User: The target is the N-terminal domain of a MaoC-like dehydratase domain-containing protein from Bacillaceae: MKSDRVTVTLTEEMVVNYEKIFGKQKSLPPSFPMLFYQFIPLPWEYGGAPIHRKQLCFCQKKLVIGETYRCEVTLDRKVKRGKNSFYTQSLIGYDYMGEECFRCVSELAIRLP

The starting minibinder is: SSKLTKKDLEKIMDFIANPDEFTPEEVVKSLKVDNPKIQKKVLRYLKEVKKLPHKKVKKKGKNYKIFFEENGDEEEYTPEQVLASLKWIYVQLN

Computed backbone of the complex, before any changes:
Amino acid sequence: MKSDRVTVTLTEEMVVNYEKIFGKQKSLPPSFPMLFYQFIPLPWEYGGAPIHRKQLCFCQKKLVIGETYRCEVTLDRKVKRGKNSFYTQSLIGYDYMGEECFRCVSELAIRLP
Amino acid sequence: SSKLTKKDLEKIMDFIANPDEFTPEEVVKSLKVDNPKIQKKVLRYLKEVKKLPHKKVKKKGKNYKIFFEENGDEEEYTPEQVLASLKWIYVQLN
């Protein structure tokens, strides 16, 4: 299962707003695209508040201000263990050539009612 | 503030790591955000966090260790992983 692809342009305004909240940085960290979740509706629901267990952020290419990324979120795995559900999901961005530029892999835990 | 600050996000993460130290209501009262919609979202989120069975884990320098009681898993969060988690929380709650 995966989201629709959404075009997200990395703007100077995004960087300025990032720095107001998270502080000034010498370069954009690999976790910067995590903020792109705000533009990407997910077609699945968790049934509770997902607790963030693990995060891995990779940049195969340096993030470029002014670049436009084609972004999607994939549900890689869903596992139920007792009353807990575990989601592994990936936020992935591609350049205009279709090459993967970044990948943010999240592991979430939800307590089912 | 009209949006969650970094310090607000850190308090939310501290609650996730140690949900027995403060009540969800106490945490929300301590936030700098004054937007009632966001305050309600945070309150609801923290109440759901409290339902997960996990043990208090102490902060080790800039890292967090979280123990998940249901299967004995322990995760150590580096500063970079904490920052990524704060960004995810920011998006979910703003």

Where do they meet?

Advisor: The binder's fourth helix lies across a largely hydrophobic patch that includes target Phe22, Met34, Leu35 and Tyr37. Its third helix and nearby loops meet the target strand running from Ile51 to Gln55. All structures and binding effects described here are computed predictions, not laboratory measurements.

User: What does E48D/E76L do to the binder?

Advisor: Glu48 rests against target Ala49, while Glu76 has no lasting target contact. The modelled interface improves, making this variant the parent sequence, on which further substitutions are made. Asp48 adds a hydrogen bond to the backbone of target Ala49, which may suit its shorter reach, though neither substitution is tested alone.

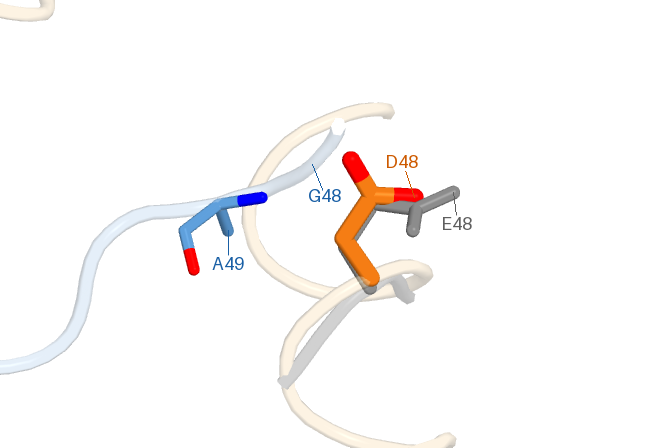
E48D beside target Gly48 and Ala49, with the old side chain gray, the new one orange and target residues blue. Only one of the repeated predictions is pictured each time, with dashes for its possible hydrogen bonds; some don't hold up in repeat predictions, and the text doesn't count them.

User: And P53Y/Y77D?

Advisor: Pro53 touches target Arg111, and Tyr77 hydrogen-bonds to the backbone of target His52 and Arg53. Predicted affinity falls sharply. No reliable bound arrangement emerges; aspartate may be too short to reach the strand, or losing proline may loosen the binder's loop.

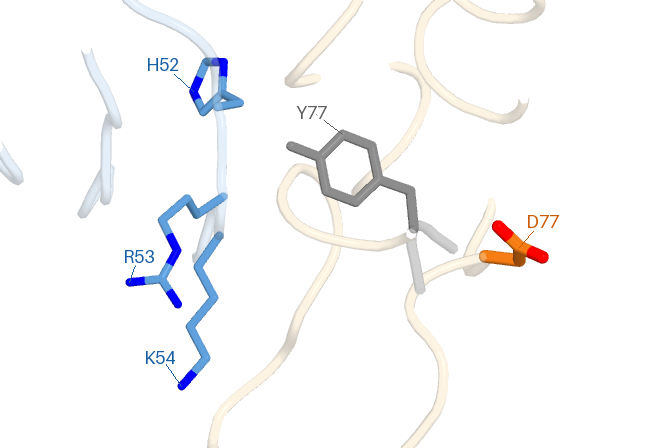
Y77D with target His52, Arg53 and Lys54.

User: How does K6V/N71D fare?

Advisor: Lys6 grazes target Ile21 and Phe22, and Asn71 grazes target Arg53. The variant is predicted to bind worse. Val6 meets target Ile21 and Asp71 forms a salt bridge with target Arg53, but binder Ser85 and Trp88 lose hydrogen bonds, perhaps outweighing those gains.

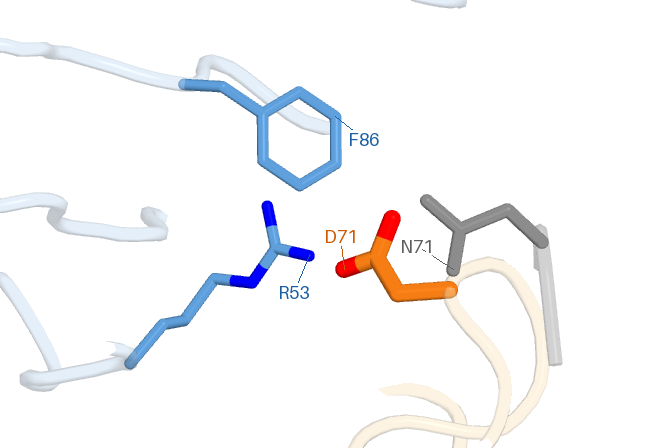
N71D with target Arg53 and Phe86.

User: What about E75R/E80I/S85K?

Advisor: Glu75 and Glu80 only brush target Arg53 and Pro30, respectively, whereas Ser85 hydrogen-bonds to target His52. The modelled interface deteriorates severely, and the binder cannot be placed with confidence. Lysine may not fit the serine's space, and Arg75 may be repelled by the basic target strand.

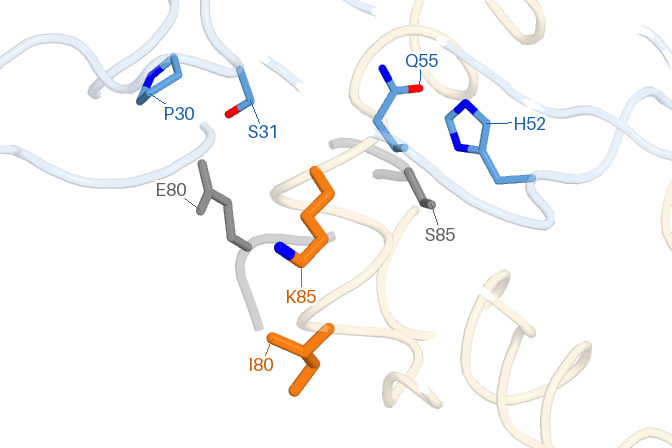
S85K and E80I laid onto the parent's pose, with target Pro30, Ser31, His52 and Gln55.

User: What happens with D48E/F68L/K87I?

Advisor: Asp48 bonds to target Ala49, and Phe68 contacts target Ile51, Arg53 and Ala109. Lys87 hydrogen-bonds to target Tyr18 and Ser31 amid nonpolar side chains. Predicted affinity rises greatly, and this becomes the parent sequence.

Ile87 nestles against target Phe22, Ser31, Met34 and Leu35, plausibly avoiding the cost of burying a charge. Glu48 touches target Ala49 and Ile51, Leu68 makes little contact, and binder Tyr45 shifts its hydrogen bond from the backbone of target Pro50 to that of His52. No single substitution can take the credit.

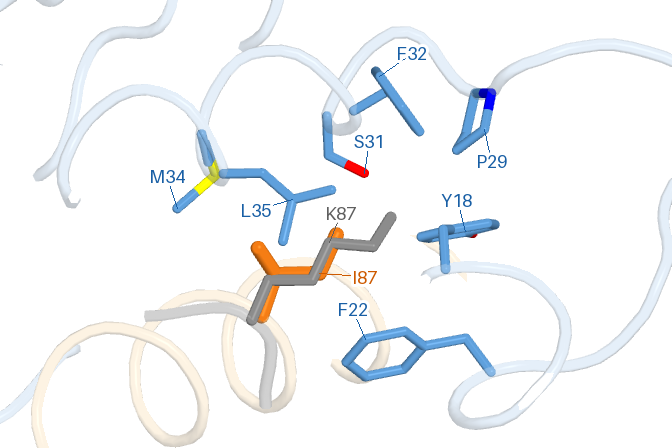
K87I among target Tyr18, Phe22, Ser31, Met34 and Leu35.

User: And F22K/Y90F/Q92M?

Advisor: The binder's Phe22 has no persistent target contact, Tyr90 lies against target Ile21 and Phe22, and Gln92 skims target Tyr37. Predicted affinity is essentially unchanged, so the parent sequence stays. Phe90 additionally reaches target Leu35 and Met92 settles on target Tyr37, without evident benefit.

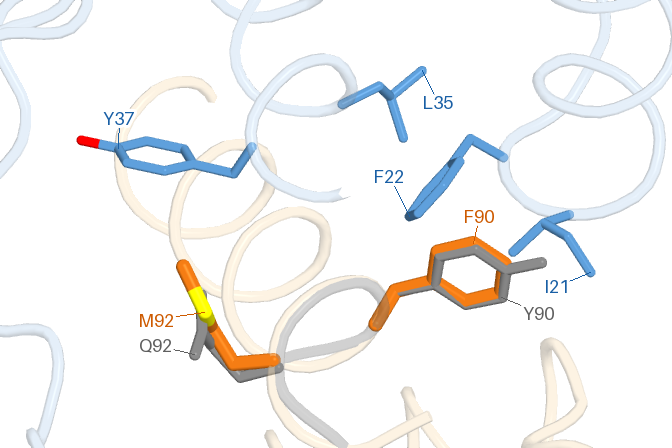
Y90F and Q92M with target Ile21, Phe22, Leu35 and Tyr37.

User: What comes of R44Y/Y45F/I87H?

Advisor: Arg44 lies along target Gly48 and Ala49, Tyr45 bonds to the backbone of target His52, and Ile87 occupies the hydrophobic patch. The variant is far inferior by the score. Tyr44 scarcely reaches the target, and Phe45 lacks the bonding hydroxyl. His87 hydrogen-bonds to target Tyr18 and Ser31 as lysine did, suggesting that polar bonds here are a poor trade for nonpolar packing.

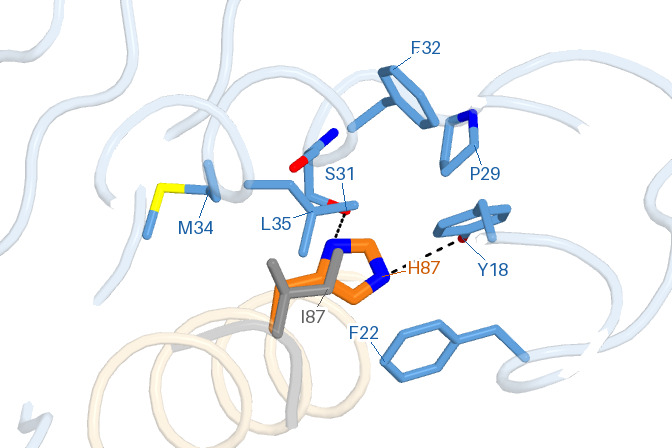
I87H among target Tyr18, Phe22, Ser31 and Leu35.

User: How about K51F/Q81M?

Advisor: Lys51 leans on target Arg111, and Gln81 hydrogen-bonds to the backbone of target Gln55. The modelled interface deteriorates. Phe51 keeps its neighbor, but Met81 moves onto target Arg53 and Lys54 with no amide to make the bond. That loss may contribute, as may binder Tyr45 losing its own bond to the strand.

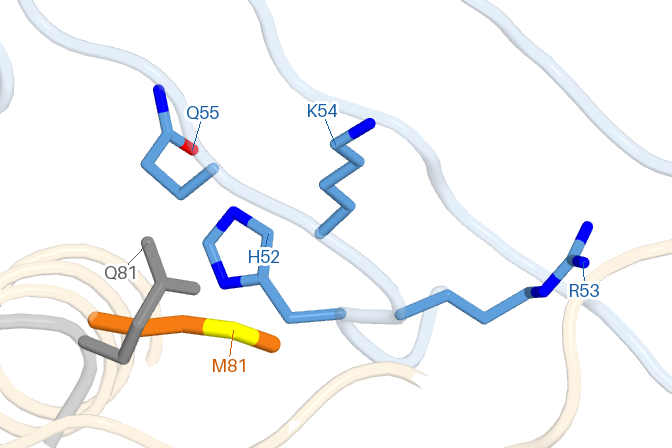
Q81M beside target Arg53, Lys54 and Gln55.

User: What does E69D/Y77F/Q81D do?

Advisor: Glu69 forms salt bridges with target Arg53 and Arg81, while Tyr77 and Gln81 bond to the backbone of target Arg53 and Gln55, respectively. This variant is predicted to bind much worse. Asp81 keeps its bond, but Asp69 loses the bridges, and binder Phe77 and Tyr45 make no bonds to the strand. A looser hold on that backbone is a likely cause.

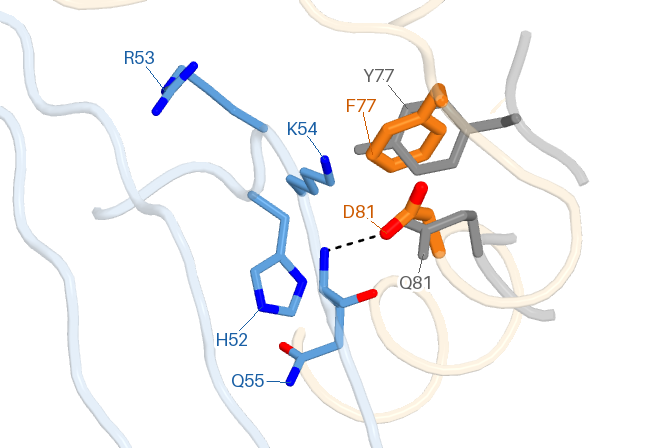
Q81D and Y77F along target His52 to Gln55.

User: And K6L/I66E/W88F?

Advisor: Lys6 touches target Ile21, and Ile66 has no stable target partner. Trp88 sits among target Met34, Tyr37, Pro50, His52 and Leu108, hydrogen-bonding to the proline's backbone. Predicted affinity falls. The binder shifts, Leu6 meets target Phe22, and Phe88 loses both the bond and target Tyr37, probably because it is smaller and lacks a ring NH.

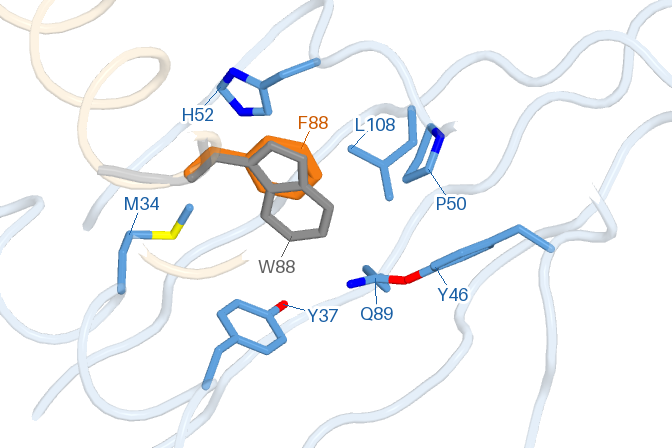
W88F among target Met34, Tyr37, Pro50, His52 and Leu108.

User: What about K6E/F67I?

Advisor: Lys6 contacts target Ile21, and Phe67 just reaches target Arg53. The modelled interface deteriorates markedly. Both new residues make less contact, and binder Arg44 and Tyr45 lose interactions too. These modest changes do not clearly explain so large a drop.

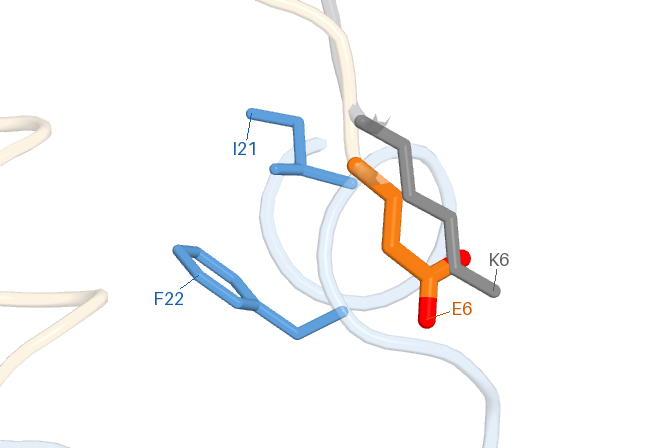
K6E near target Ile21 and Phe22.

User: How does R44Q/K51H compare?

Advisor: Arg44 rests on target Gly48 and Ala49, and Lys51 on target Arg111. By the score it is about level with the parent sequence, which is retained. Gln44 largely withdraws while His51 keeps its contact, suggesting that the packing of binder Arg44 is dispensable.

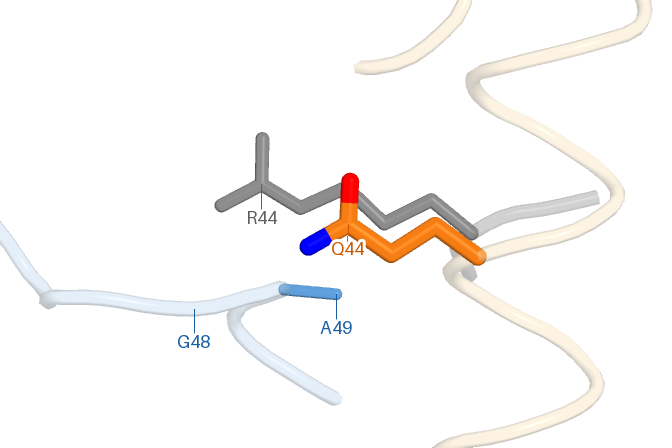
R44Q near target Gly48 and Ala49.

User: What happens with K6R/E48D/E69A?

Advisor: Lys6 touches target Ile21, Glu48 touches target Ala49 and Ile51, and Glu69 pairs with target Arg53 and Arg81. The variant is predicted to bind better and becomes the parent sequence. Arg6 adds a hydrogen bond to the backbone of target Phe22, Asp48 lies against target Ile51 and Arg111, and Ala69 gives up the salt bridges. The new bond may help, and surface salt bridges often contribute little because water competes for the charges.

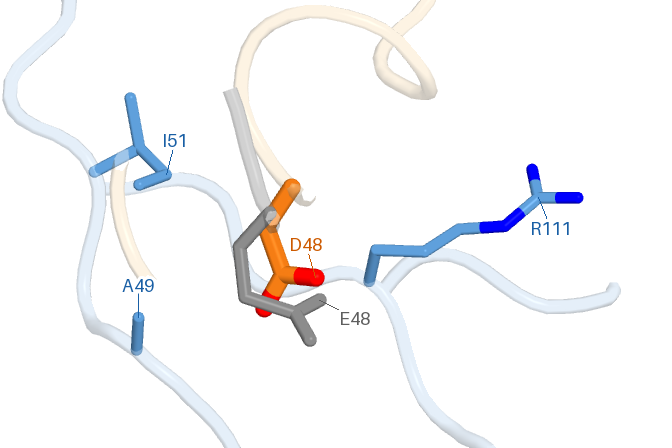
E48D with target Ala49, Ile51 and Arg111.

User: And E75Q/L86Y/W88Q?

Advisor: Glu75 forms a salt bridge with target Lys54, Leu86 touches target Phe22, and Trp88 fills its pocket beside target Pro50. Predicted affinity falls steeply. Gln75 disengages, Tyr86 keeps its partner, and Gln88 retains only target Met34. The underfilled pocket is the likeliest cause.

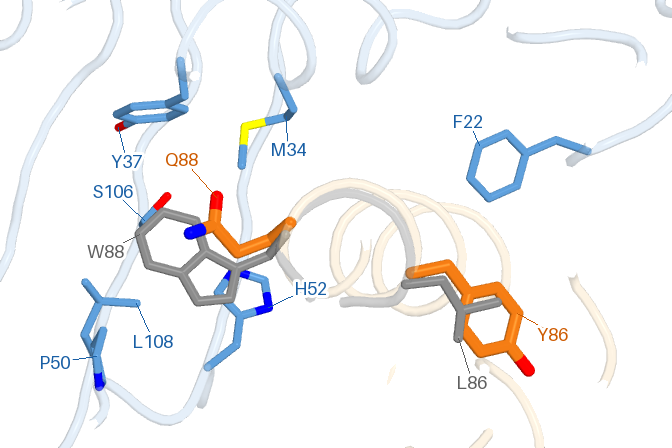
W88Q and L86Y with target Phe22, Met34, Tyr37, Pro50 and His52.

User: What does L83P/W88F give?

Advisor: Leu83 contacts target Phe22 and Pro29, while Trp88 spans its pocket from target Tyr37 to Leu108. By the score, the result is greatly inferior. Pro83 loses those contacts, and Phe88 again misses target Tyr37 and the backbone bond. Proline may also distort the binder's fourth helix.

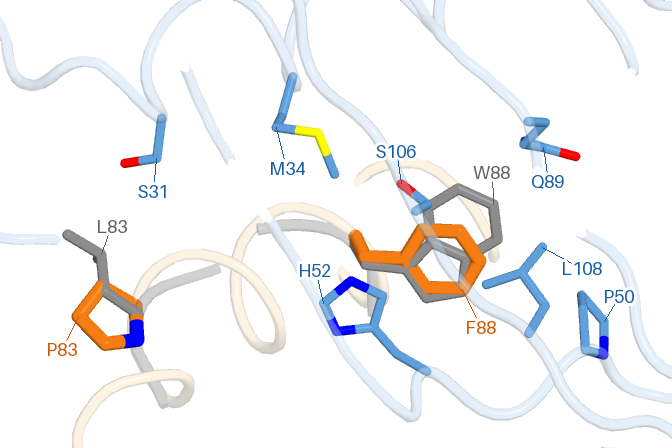
W88F and L83P with target Ser31, Met34, Pro50, His52 and Leu108.

User: How about Y45E/L68Q?

Advisor: Tyr45 covers target Ile51 and bonds to the backbone of target His52; Leu68 uses its own backbone to bond to target Arg53. The modelled interface deteriorates. Gln68 preserves its bond, whereas Glu45 touches only target Ala49, which points to the missing tyrosine as the probable cause.

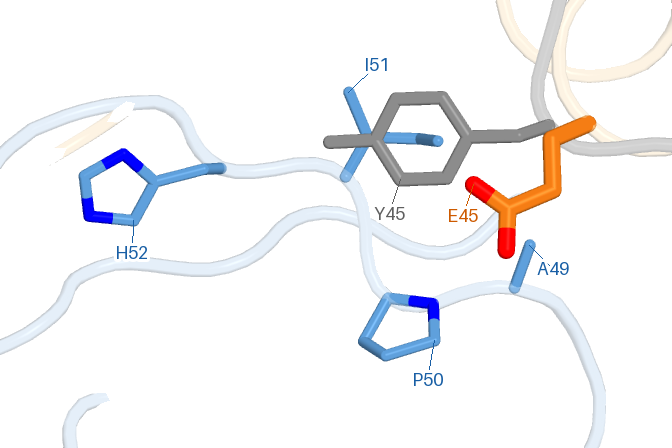
Y45E beside target Ala49, Pro50, Ile51 and His52.

User: And R6L/K51Y/W88L?

Advisor: Arg6 and Trp88 bond to the backbone of target Phe22 and Pro50, respectively, and Lys51 touches target Arg111. The variant is predicted to bind far worse. Tyr51 gains a bond through its backbone to target Arg111, but neither leucine replaces the lost hydrogen bonds. Leu88 also misses target Pro50 and Leu108, again suggesting that the pocket favors a larger side chain.

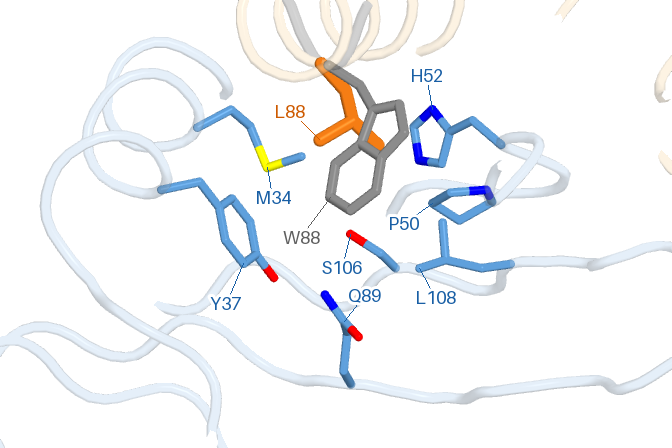
W88L among target Met34, Tyr37, Pro50, His52 and Leu108.

User: Which design is best overall, and what does this target want?

Advisor: The best carries K6R/E48D/F68L/E69A/E76L/K87I. Its interface is confidently modelled, and it is predicted to bind far better than the start.

Its sequence is: SSKLTRKDLEKIMDFIANPDEFTPEEVVKSLKVDNPKIQKKVLRYLKDVKKLPHKKVKKKGKNYKIFLAENGDEELYTPEQVLASLIWIYVQLN

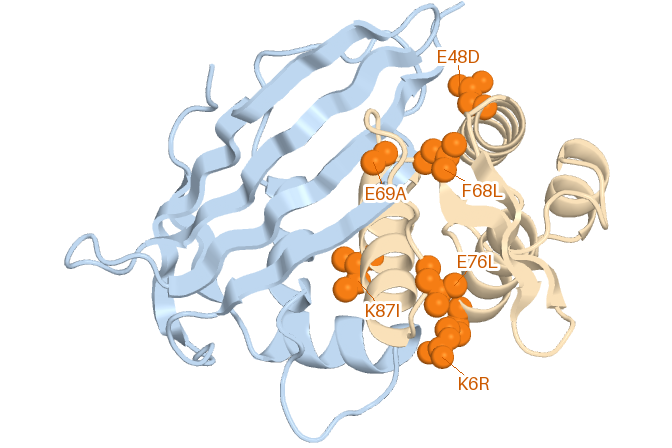
The final complex, with the target pale blue, the binder pale orange and side chains that differ from the start as orange spheres.

The predictions favor a helix with a nonpolar face, carrying tryptophan at binder position 88 to fill the pocket and bond to the backbone of target Pro50. Beside it, they favor isoleucine at 87 against target Phe22, Met34 and Leu35, supported by hydrophobic side chains at binder positions 83, 86, 90 and 91.

Around that core, they favor side chains that hydrogen-bond to the target's backbone, as binder Tyr45, Gln81 and Arg6 do, along with keeping binder Tyr77 and the small, polar Ser85. Either acidic residue appears acceptable at binder position 48, and salt bridges from 69 seem unnecessary.

They disfavor variants that shrink binder Trp88, put a polar residue at 87, crowd 85, place proline in that helix or strip away bonds to the target strand. Because the substitutions all come in groups, each preference for a single position remains an inference.